A surface that mixes hydrocarbon with charge poses a problem of balance: covering nonpolar groups is generally favorable, while stripping water from polar ones carries a cost. The largely helical site considered here, on a tail assembly chaperone from Streptomyces, presents this problem to a nanobody of 116 residues. All structures and binding outcomes described below are computed, not measured.

The target sequence is: MAILDFKALLAEAEKAPALELKGLKGETIKLRRFENLPGADFKSVLKYIDIIQSEKVSEEGKIDAMDKCLVAAADKKDGLRDALDKLPMSARNQVFTAWMEEGEAGNS

The starting binder is: QLQLVESGGGLVQAGGSMRLSCAASGSVRHHLMGWHRQAPGKQRELVAAILLIVTNYDDSVKGRFTISRDNTKNTVYLQMNSLKVEDTAVYYCARLDWITGEPDYWGQGTQVTVSS

Folding the sequences together gives this model.
């Protein structure tokens, strides 16, 4: 008989984030792997991925949707939202690219 | 360098079905992947795209074509049903930049010919 403990499953999902960020206040912000997203955050990411793929959405609109994917993936959502609001589009794109490419980004 | 190799093309009767495969030399699990096609005398056009589990299709193939992937084999598929003569083209697998939609890498292409 297998017993699944939801608390243990949640703890395990938090041990291996896709990316760790140093926030503007020096805090560590962990971005969860797509596979480890809570169900509500998973649904949010799917919605914004659809926007990112649209040929009718501007580059700025796609970067906004990318921000929202990152916030959905973050353990410290408010801190990340504040930081992204202060970063230029190029930096926000870099964070999203690193999160999506998990383990394939260069040494940056 | 990522290499993409398409297979599965050939001759098929109108109304028939065919499945194309795109084998990648490395992981494409978290990348925007697409199938494009180029009919004789026409420009290459995006037919279908997939990022994670989210799919998108050109209106001309919606309901007839299905893009999917098998991440354990680093392979992307295009299932083509209810084929029409106008689907005749060289089909290309590509990895796409998710901001610009432009391909970073292309395959060599596979010919699909639909006869009436």
């Amino acid at each position: 008989m297998a017993i699944l403990d939801f608390k243990a499953l949640l703890a395990e999902a938090e041990k291996a984030p896709a990316l760790e960020l140093k926030g503007l206040k020096g805090e560590t912000i962990k971005l969860r792997r797509f596979e480890n997203l809570p169900g509500a955050d998973f649904k949010s990411v799917l919605k914004y991925i659809d926007i990112i793929q649209s040929e009718k959405v501007s580059e700025e609109g796609k970067i906004d949707a990318m921000d929202k994917c990152l916030v959905a993936a973050a353990d410290k959502k408010d801190g990340l939202r504040d930081a992204l609001d202060k970063l230029p589009m190029s930096a926000r794109n870099q964070v999203f690219t690193a999160w999506m490419e998990e383990g394939e980004a260069g040494n940056s | 360098q990522l290499q993409l190799v398409e297979s599965g093309g050939g001759l098929v009767q109108a109304g028939g079905s065919m499945r194309l495969s795109c084998a990648a030399s490395g992981s494409v699990r978290h990348h925007l992947m697409g199938w494009h096609r180029q009919a004789p005398g026409k420009q290459r056009e995006l037919v279908a795209a997939i990022l994670l589990i989210v799919t998108n299709y050109d209106d001309s193939v919606k309901g007839r074509f299905t893009i999917s992937r098998d991440n354990t084999k680093n392979t992307v598929y295009l299932q083509m049903n209810s084929l029409k003569v106008e689907d005749t083209a060289v089909y290309y697998c590509a990895r796409l930049d998710w901001i610009t939609g432009e391909p970073d890498y292309w395959g060599q292409g596979t010919q699909v010919t639909v006869s009436s």

Residues are numbered sequentially along each chain, without an antibody numbering scheme. Each candidate is made from the best design so far, the incumbent, and replaces it only by ranking higher.

The first candidate carries L51F in CDR2. The starting binder cannot be placed reliably on the target, so none of its residues has assignable contacts. As a result of L51F, predicted affinity declines. The variant's placement is also uncertain, leaving no structural explanation.

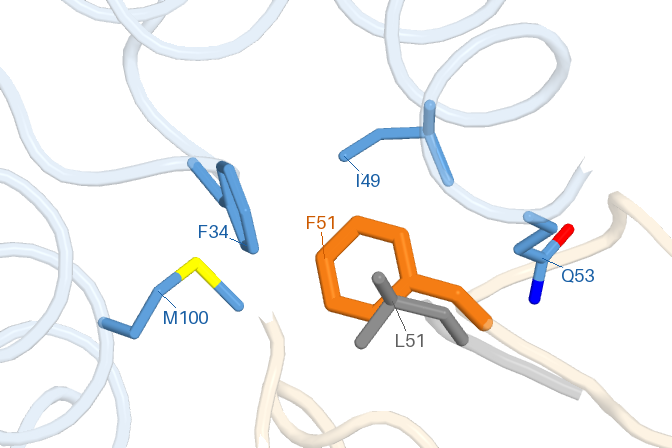
The binder's L51F change is shown with the old side chain in gray, the new one in orange, and target residues F34, I49, Q53 and M100 in blue. Each close-up shows one of several predicted models, with close polar atoms joined by dashes; a bond that most other predictions lack is treated as absent in the text.

L52R replaces the neighboring CDR2 leucine with a long, positively charged side chain. Introducing it lowers the binder's predicted affinity. No dependable pose emerges, so a preference for hydrocarbon here is only an inference.

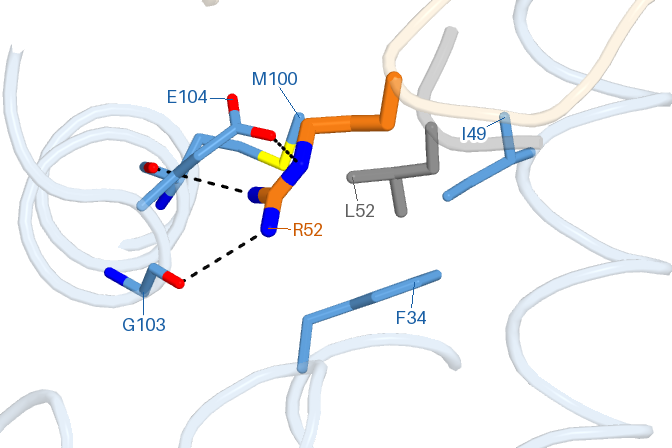
The binder's L52R change is shown with target residues F34, I49, M100, G103 and E104.

L51Y returns to binder position 51 with an aromatic ring bearing a hydroxyl. This variant's affinity is expected to sink below the incumbent's. Its contacts are unresolved, but taken with L51F it suggests that a ring fits less well than leucine.

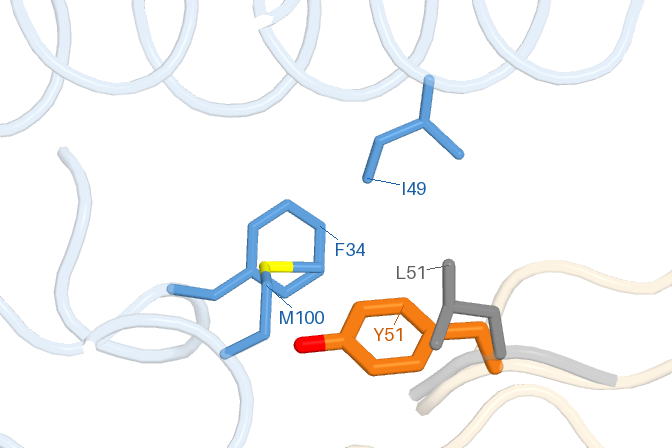
L51Y is shown with target residues F34, I49 and M100, the old binder laid onto the new pose.

L52R/N56T combines the arginine with a small polar exchange farther along CDR2. The modelled hold on the target is looser, and the geometry remains uncertain. Since L52R is unfavorable alone, the pair says little about N56T.

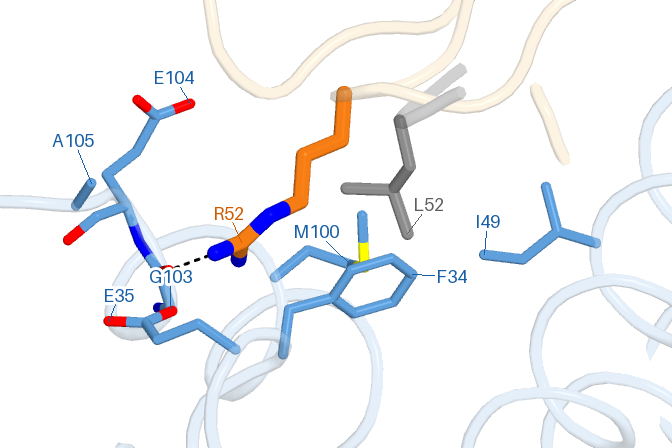
L52R, from the L52R/N56T candidate, is shown with target residues including F34, E35, I49, M100 and E104.

A49Q/N56Y enlarges two CDR2 side chains, supplying an amide and a phenol. As a result, predicted affinity is neither appreciably gained nor lost. Without a reliable pose or separate variants, tolerance cannot be distinguished from opposing effects. The starting design remains the incumbent.

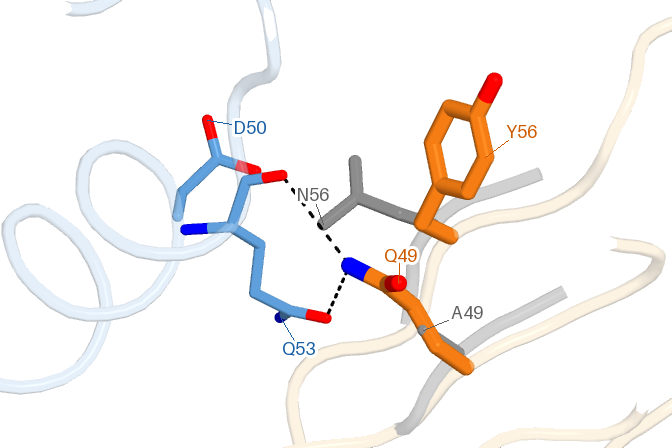
The binder's A49Q/N56Y changes are shown with target residues D50 and Q53.

S27K/W98E adds a positive charge to CDR1 and exchanges a CDR3 tryptophan for an acid. Introducing the pair lowers computed affinity. Loss of the broad indole surface is a plausible cause, but no trustworthy contacts are available and the lysine may contribute.

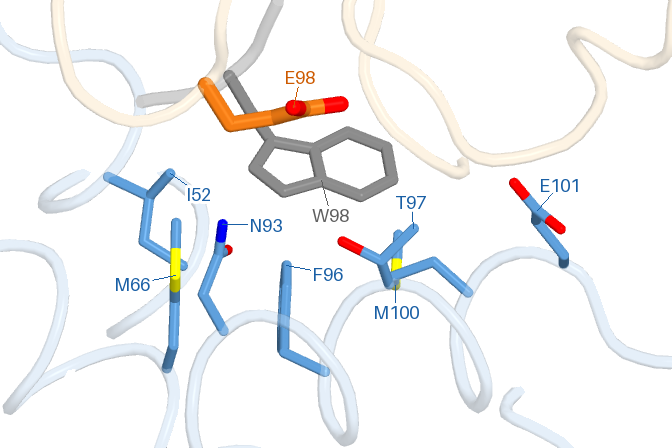
The binder's W98E change is shown with target residues including I52, M66, F96, T97 and M100.

A49L/G101N enlarges a CDR2 alanine and gives a CDR3 glycine an amide side chain, at positions with no assigned partners. The variant's affinity is predicted to rise above the incumbent's, and both changes are carried forward. A defined pose now appears. Binder N101 hydrogen bonds to target K62 and the backbone of target Q53, and rests against target E55, while binder L49 only grazes that same Q53. These contacts suggest that the asparagine anchors CDR3 to a polar patch, although neither change is tested alone.

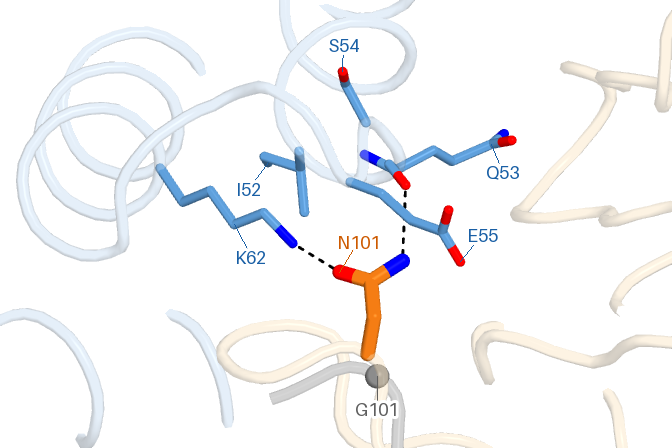
The binder's G101N change is shown with target residues I52, Q53, S54, E55 and K62.

L51W puts tryptophan in place of a leucine that now lies against target I49 and Q53. The predicted hold is far looser, and the binder can no longer be placed with confidence. Phenylalanine, tyrosine and tryptophan have all fared worse than leucine, which suggests a space suited to a branched aliphatic group and too confined for a rigid ring.

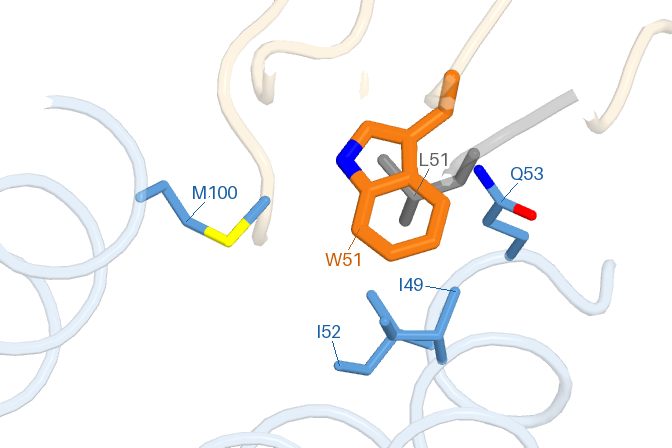
The binder's L51W change is shown with target residues I49, I52, Q53 and M100.

S27F replaces a CDR1 serine that hydrogen bonds to target E104. As a result, a large amount of predicted affinity is gained, and this candidate becomes the incumbent. The ring lies against target E101 and E104, and the backbones of binder V28, R29 and H30 acquire hydrogen bonds to E104, while a bond from binder N56 to target D50 disappears. Glutamate has a hydrocarbon stem as well as a charged tip. The ring probably rests on such stems and positions the loop so that its backbone can meet the carboxylate.

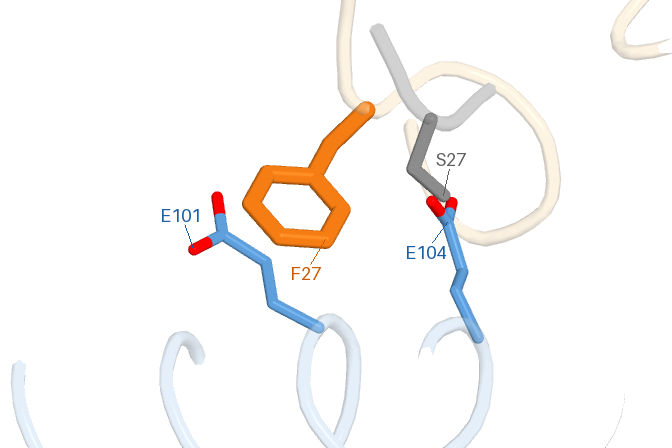
S27F is shown with target residues E101 and E104, the old binder laid onto the new pose.

H31N/N101S shrinks the CDR1 histidine that touches and hydrogen bonds to target E101, along with the CDR3 asparagine bonded to target K62. Introducing the pair sharply lowers predicted affinity. Binder S101 keeps the bond to K62, but binder N31 has no stable partner, and the backbone bonds from binder residues 28 to 30 to target E104 vanish. New packing between binder L51 and target M100 does not compensate. The damage appears to center on CDR1, though the serine may share responsibility.

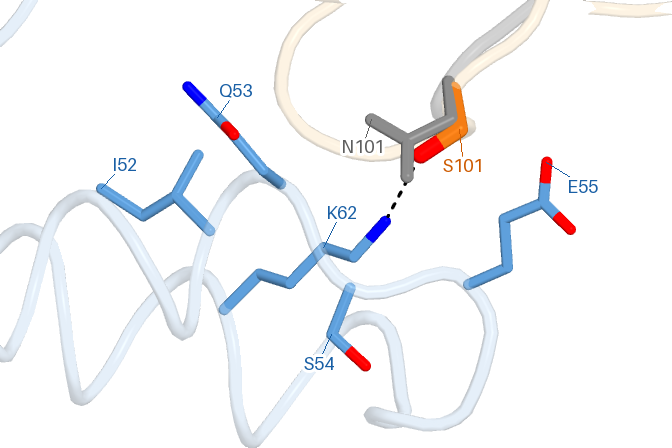
The binder's N101S change is shown with target residues I52, Q53, S54, E55 and K62.

F27S/L32R removes the ring from target E101 and E104 and puts a charge where a CDR1 leucine meets target Q53. The variant's computed affinity sinks far below the incumbent's, with no reliable pose remaining. Reversing the favorable S27F probably accounts for part of this, and the arginine's share cannot be separated.

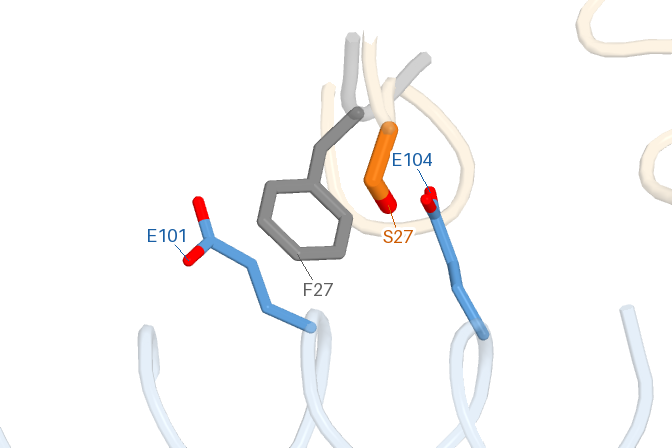
F27S is shown with target residues E101 and E104, the variant laid onto the earlier design's pose.

F27I/L32Q alters the same contacts, using a branched hydrocarbon and a neutral amide. The modelled hold is much looser. Binder Q32 hydrogen bonds to target Q53, but binder I27 scarcely reaches target E104, and the CDR1 backbone bonds to that glutamate are lost. Hydrophobicity alone therefore seems insufficient at position 27, with the caveat that the glutamine could also disturb the loop.

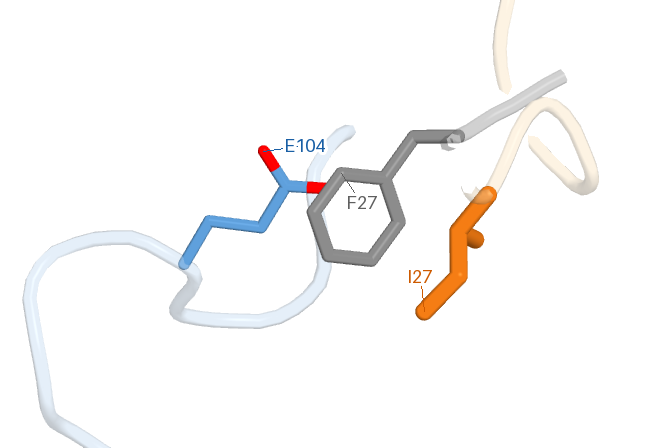
F27I is shown with target residue E104, the old binder laid onto the new pose.

I99V shortens a CDR3 isoleucine that contacts target E59, I63 and N93 and bonds through its backbone to target K62. As a result, predicted affinity is essentially unchanged, and the incumbent stays. Valine retains target E59 and I63 and adds M66, while giving up N93 and the bond to K62. The retained packing may be the part that matters most.

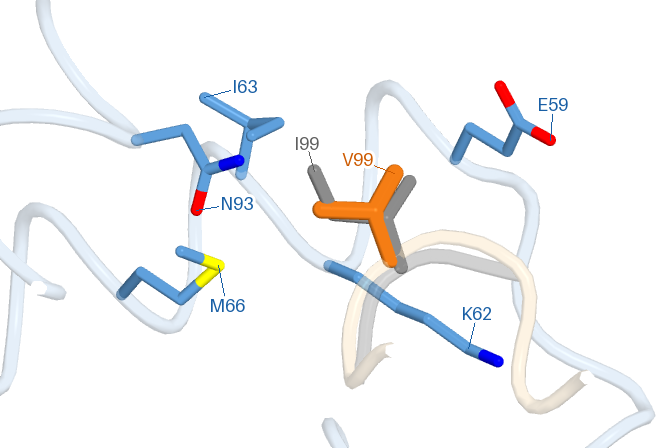
The binder's I99V change is shown with target residues E59, K62, I63, M66 and N93.

F27S/L96R takes the ring away from target E101 and E104 and replaces a CDR3 leucine that has no persistent target contact. Introducing these changes greatly lowers expected affinity. Binder R96 forms a salt bridge with target E55, and binder S27 bonds to target E104. However, binder V28 and R29 lose their backbone bonds to E104, and binder H31 loses its bond to target E101. The new ion pair apparently cannot repay the weakening of CDR1.

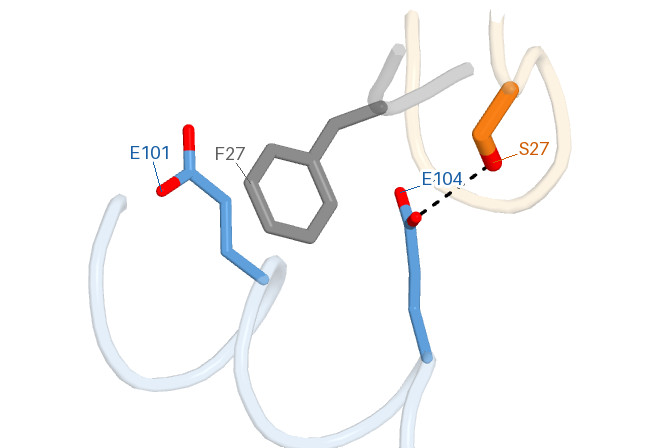
F27S, from the F27S/L96R candidate, is shown with target residues E101 and E104.

H31Q changes only the histidine that lies against and hydrogen bonds to target E101. This variant's predicted affinity falls far below the incumbent's. Glutamine makes only a glancing contact with E101, and binder V28 loses its backbone bond to target E104. Together with the candidate containing H31N, this suggests that an amide cannot reproduce the imidazole's combination of shape and hydrogen bonding.

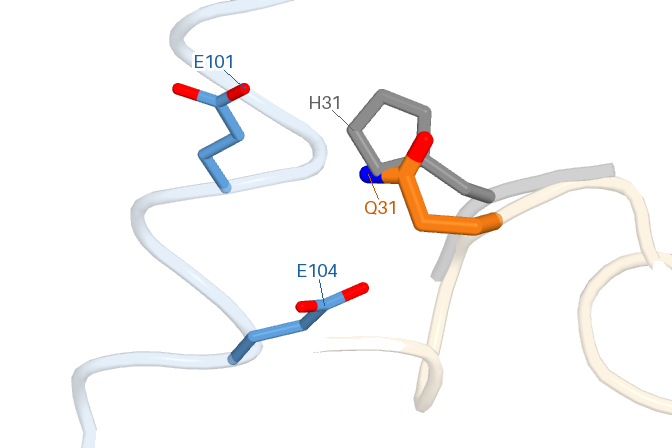
The binder's H31Q change is shown with target residues E101 and E104.

R29S/I99L shortens a CDR1 arginine that meets target E104 through packing and a backbone bond, and rebranches the CDR3 residue beside target E59, K62, I63 and N93. The predicted hold is tighter, and both changes enter the incumbent. Binder S29 preserves the backbone bond, binder L99 keeps contact with target E59 and I63, and binder H30 gains a hydrogen bond to target E35. Position 99 gives up its other contacts, and binder F27, L32 and L51 lose packing against target E101, Q53 and I52, respectively. A small resettling of the loops may be responsible, but the contacts do not clearly explain the gain or assign it to either change.

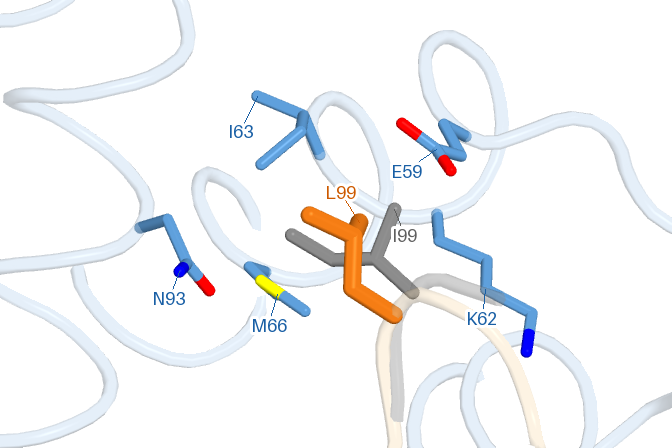
The binder's I99L change is shown with target residues E59, K62, I63, M66 and N93.

T100G removes a CDR3 side chain that only brushes target E59. As a result, much of the predicted affinity is lost, and the pose becomes uncertain. So slight a contact hardly explains the effect. Glycine may instead make the loop too flexible to present the neighboring binder residues W98, L99 and N101.

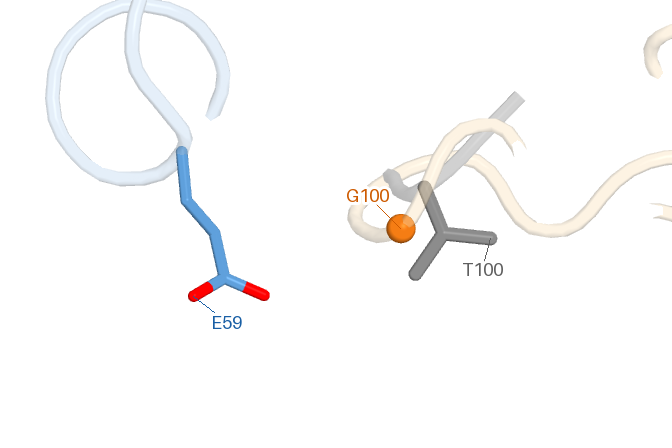
The binder's T100G change is shown with target residue E59.

F27R/N101Y replaces the ring resting on target E104 and the asparagine engaging target Q53, E55 and K62. Introducing the pair lowers modelled affinity. Binder R27 bonds to the backbone of target E104 and lies against E104 and A105. Binder Y101 bonds to the backbones of target Q53 and S54 and touches Q53 and E55, but makes no bond to K62. Binder V54 gains contact with target Q53, and the backbone bond to target K62 passes from binder W98 to L99. The added contacts seem not to make up for the original arrangement, although neither change can be blamed alone.

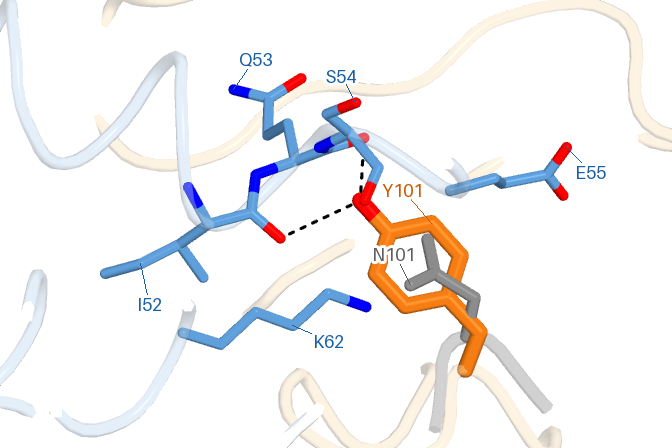
The binder's N101Y change is shown with target residues I52, Q53, S54, E55 and K62.

T100Y/N101T enlarges the threonine at the edge of target E59 and shortens the asparagine beside target Q53, E55 and K62. The variant's affinity is computed to sink far below the incumbent's. Binder Y100 now lies against E59, while binder T101 retains E55 and K62 but lacks the bond to the Q53 backbone. Binder W98 loses its backbone bond to target K62, and new contacts from binder L49 and V54 to target Q53 do not compensate. Either change, or both, may shift CDR3 out of register.

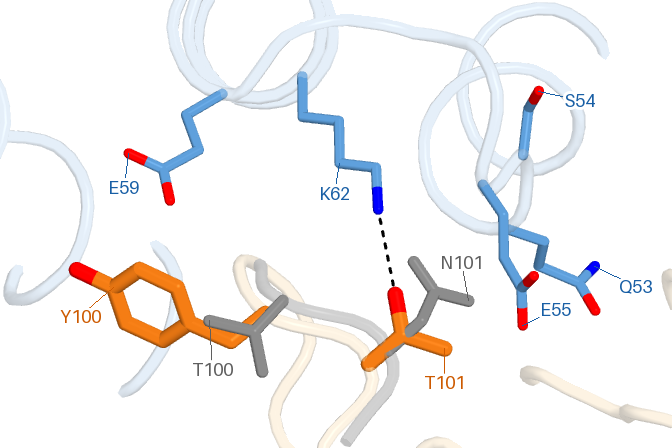
The binder's T100Y/N101T changes are shown with target residues Q53, S54, E55, E59 and K62.

The best design of the series carries S27F/R29S/A49L/I99L/G101N. It has a confidently modelled interface and is predicted to bind far better than the start.

Its sequence is: QLQLVESGGGLVQAGGSMRLSCAASGFVSHHLMGWHRQAPGKQRELVALILLIVTNYDDSVKGRFTISRDNTKNTVYLQMNSLKVEDTAVYYCARLDWLTNEPDYWGQGTQVTVSS

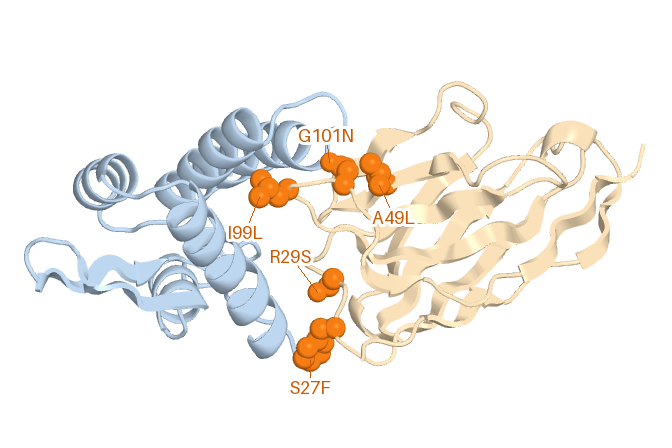
The whole final complex is shown with the target in pale blue, the binder in pale orange, and the side chains that differ from the start as orange spheres.

For this target, the predictions favor a binder with a nonpolar center and well-positioned polar contacts around it. In CDR2, aliphatic side chains at binder positions 51 to 54 cover target F34, F42, L46, I49 and M100, with leucine preferred to the aromatics tried at 51 and to arginine at 52. In CDR3, binder W98 spreads across target I52, M66, F96, T97 and M100, and position 99 accepts several branched hydrocarbons against target E59 and I63. The best candidate keeps threonine at binder position 100 and asparagine at 101, the latter linking target K62 and the Q53 backbone, although its contribution is never isolated.

In CDR1, the predictions favor phenylalanine at 27 and histidine at 31, which appear to hold the backbone of binder residues 28 to 30 against target E104, while binder H30 reaches target E35 and M100. They argue against removing either the ring at 27 or that at 31, adding aromatic bulk at 51 or positive charge at 52, and placing glycine at 100. They also caution against accepting a new salt bridge or hydrogen bond at the expense of the binder's existing backbone bonds to target E104.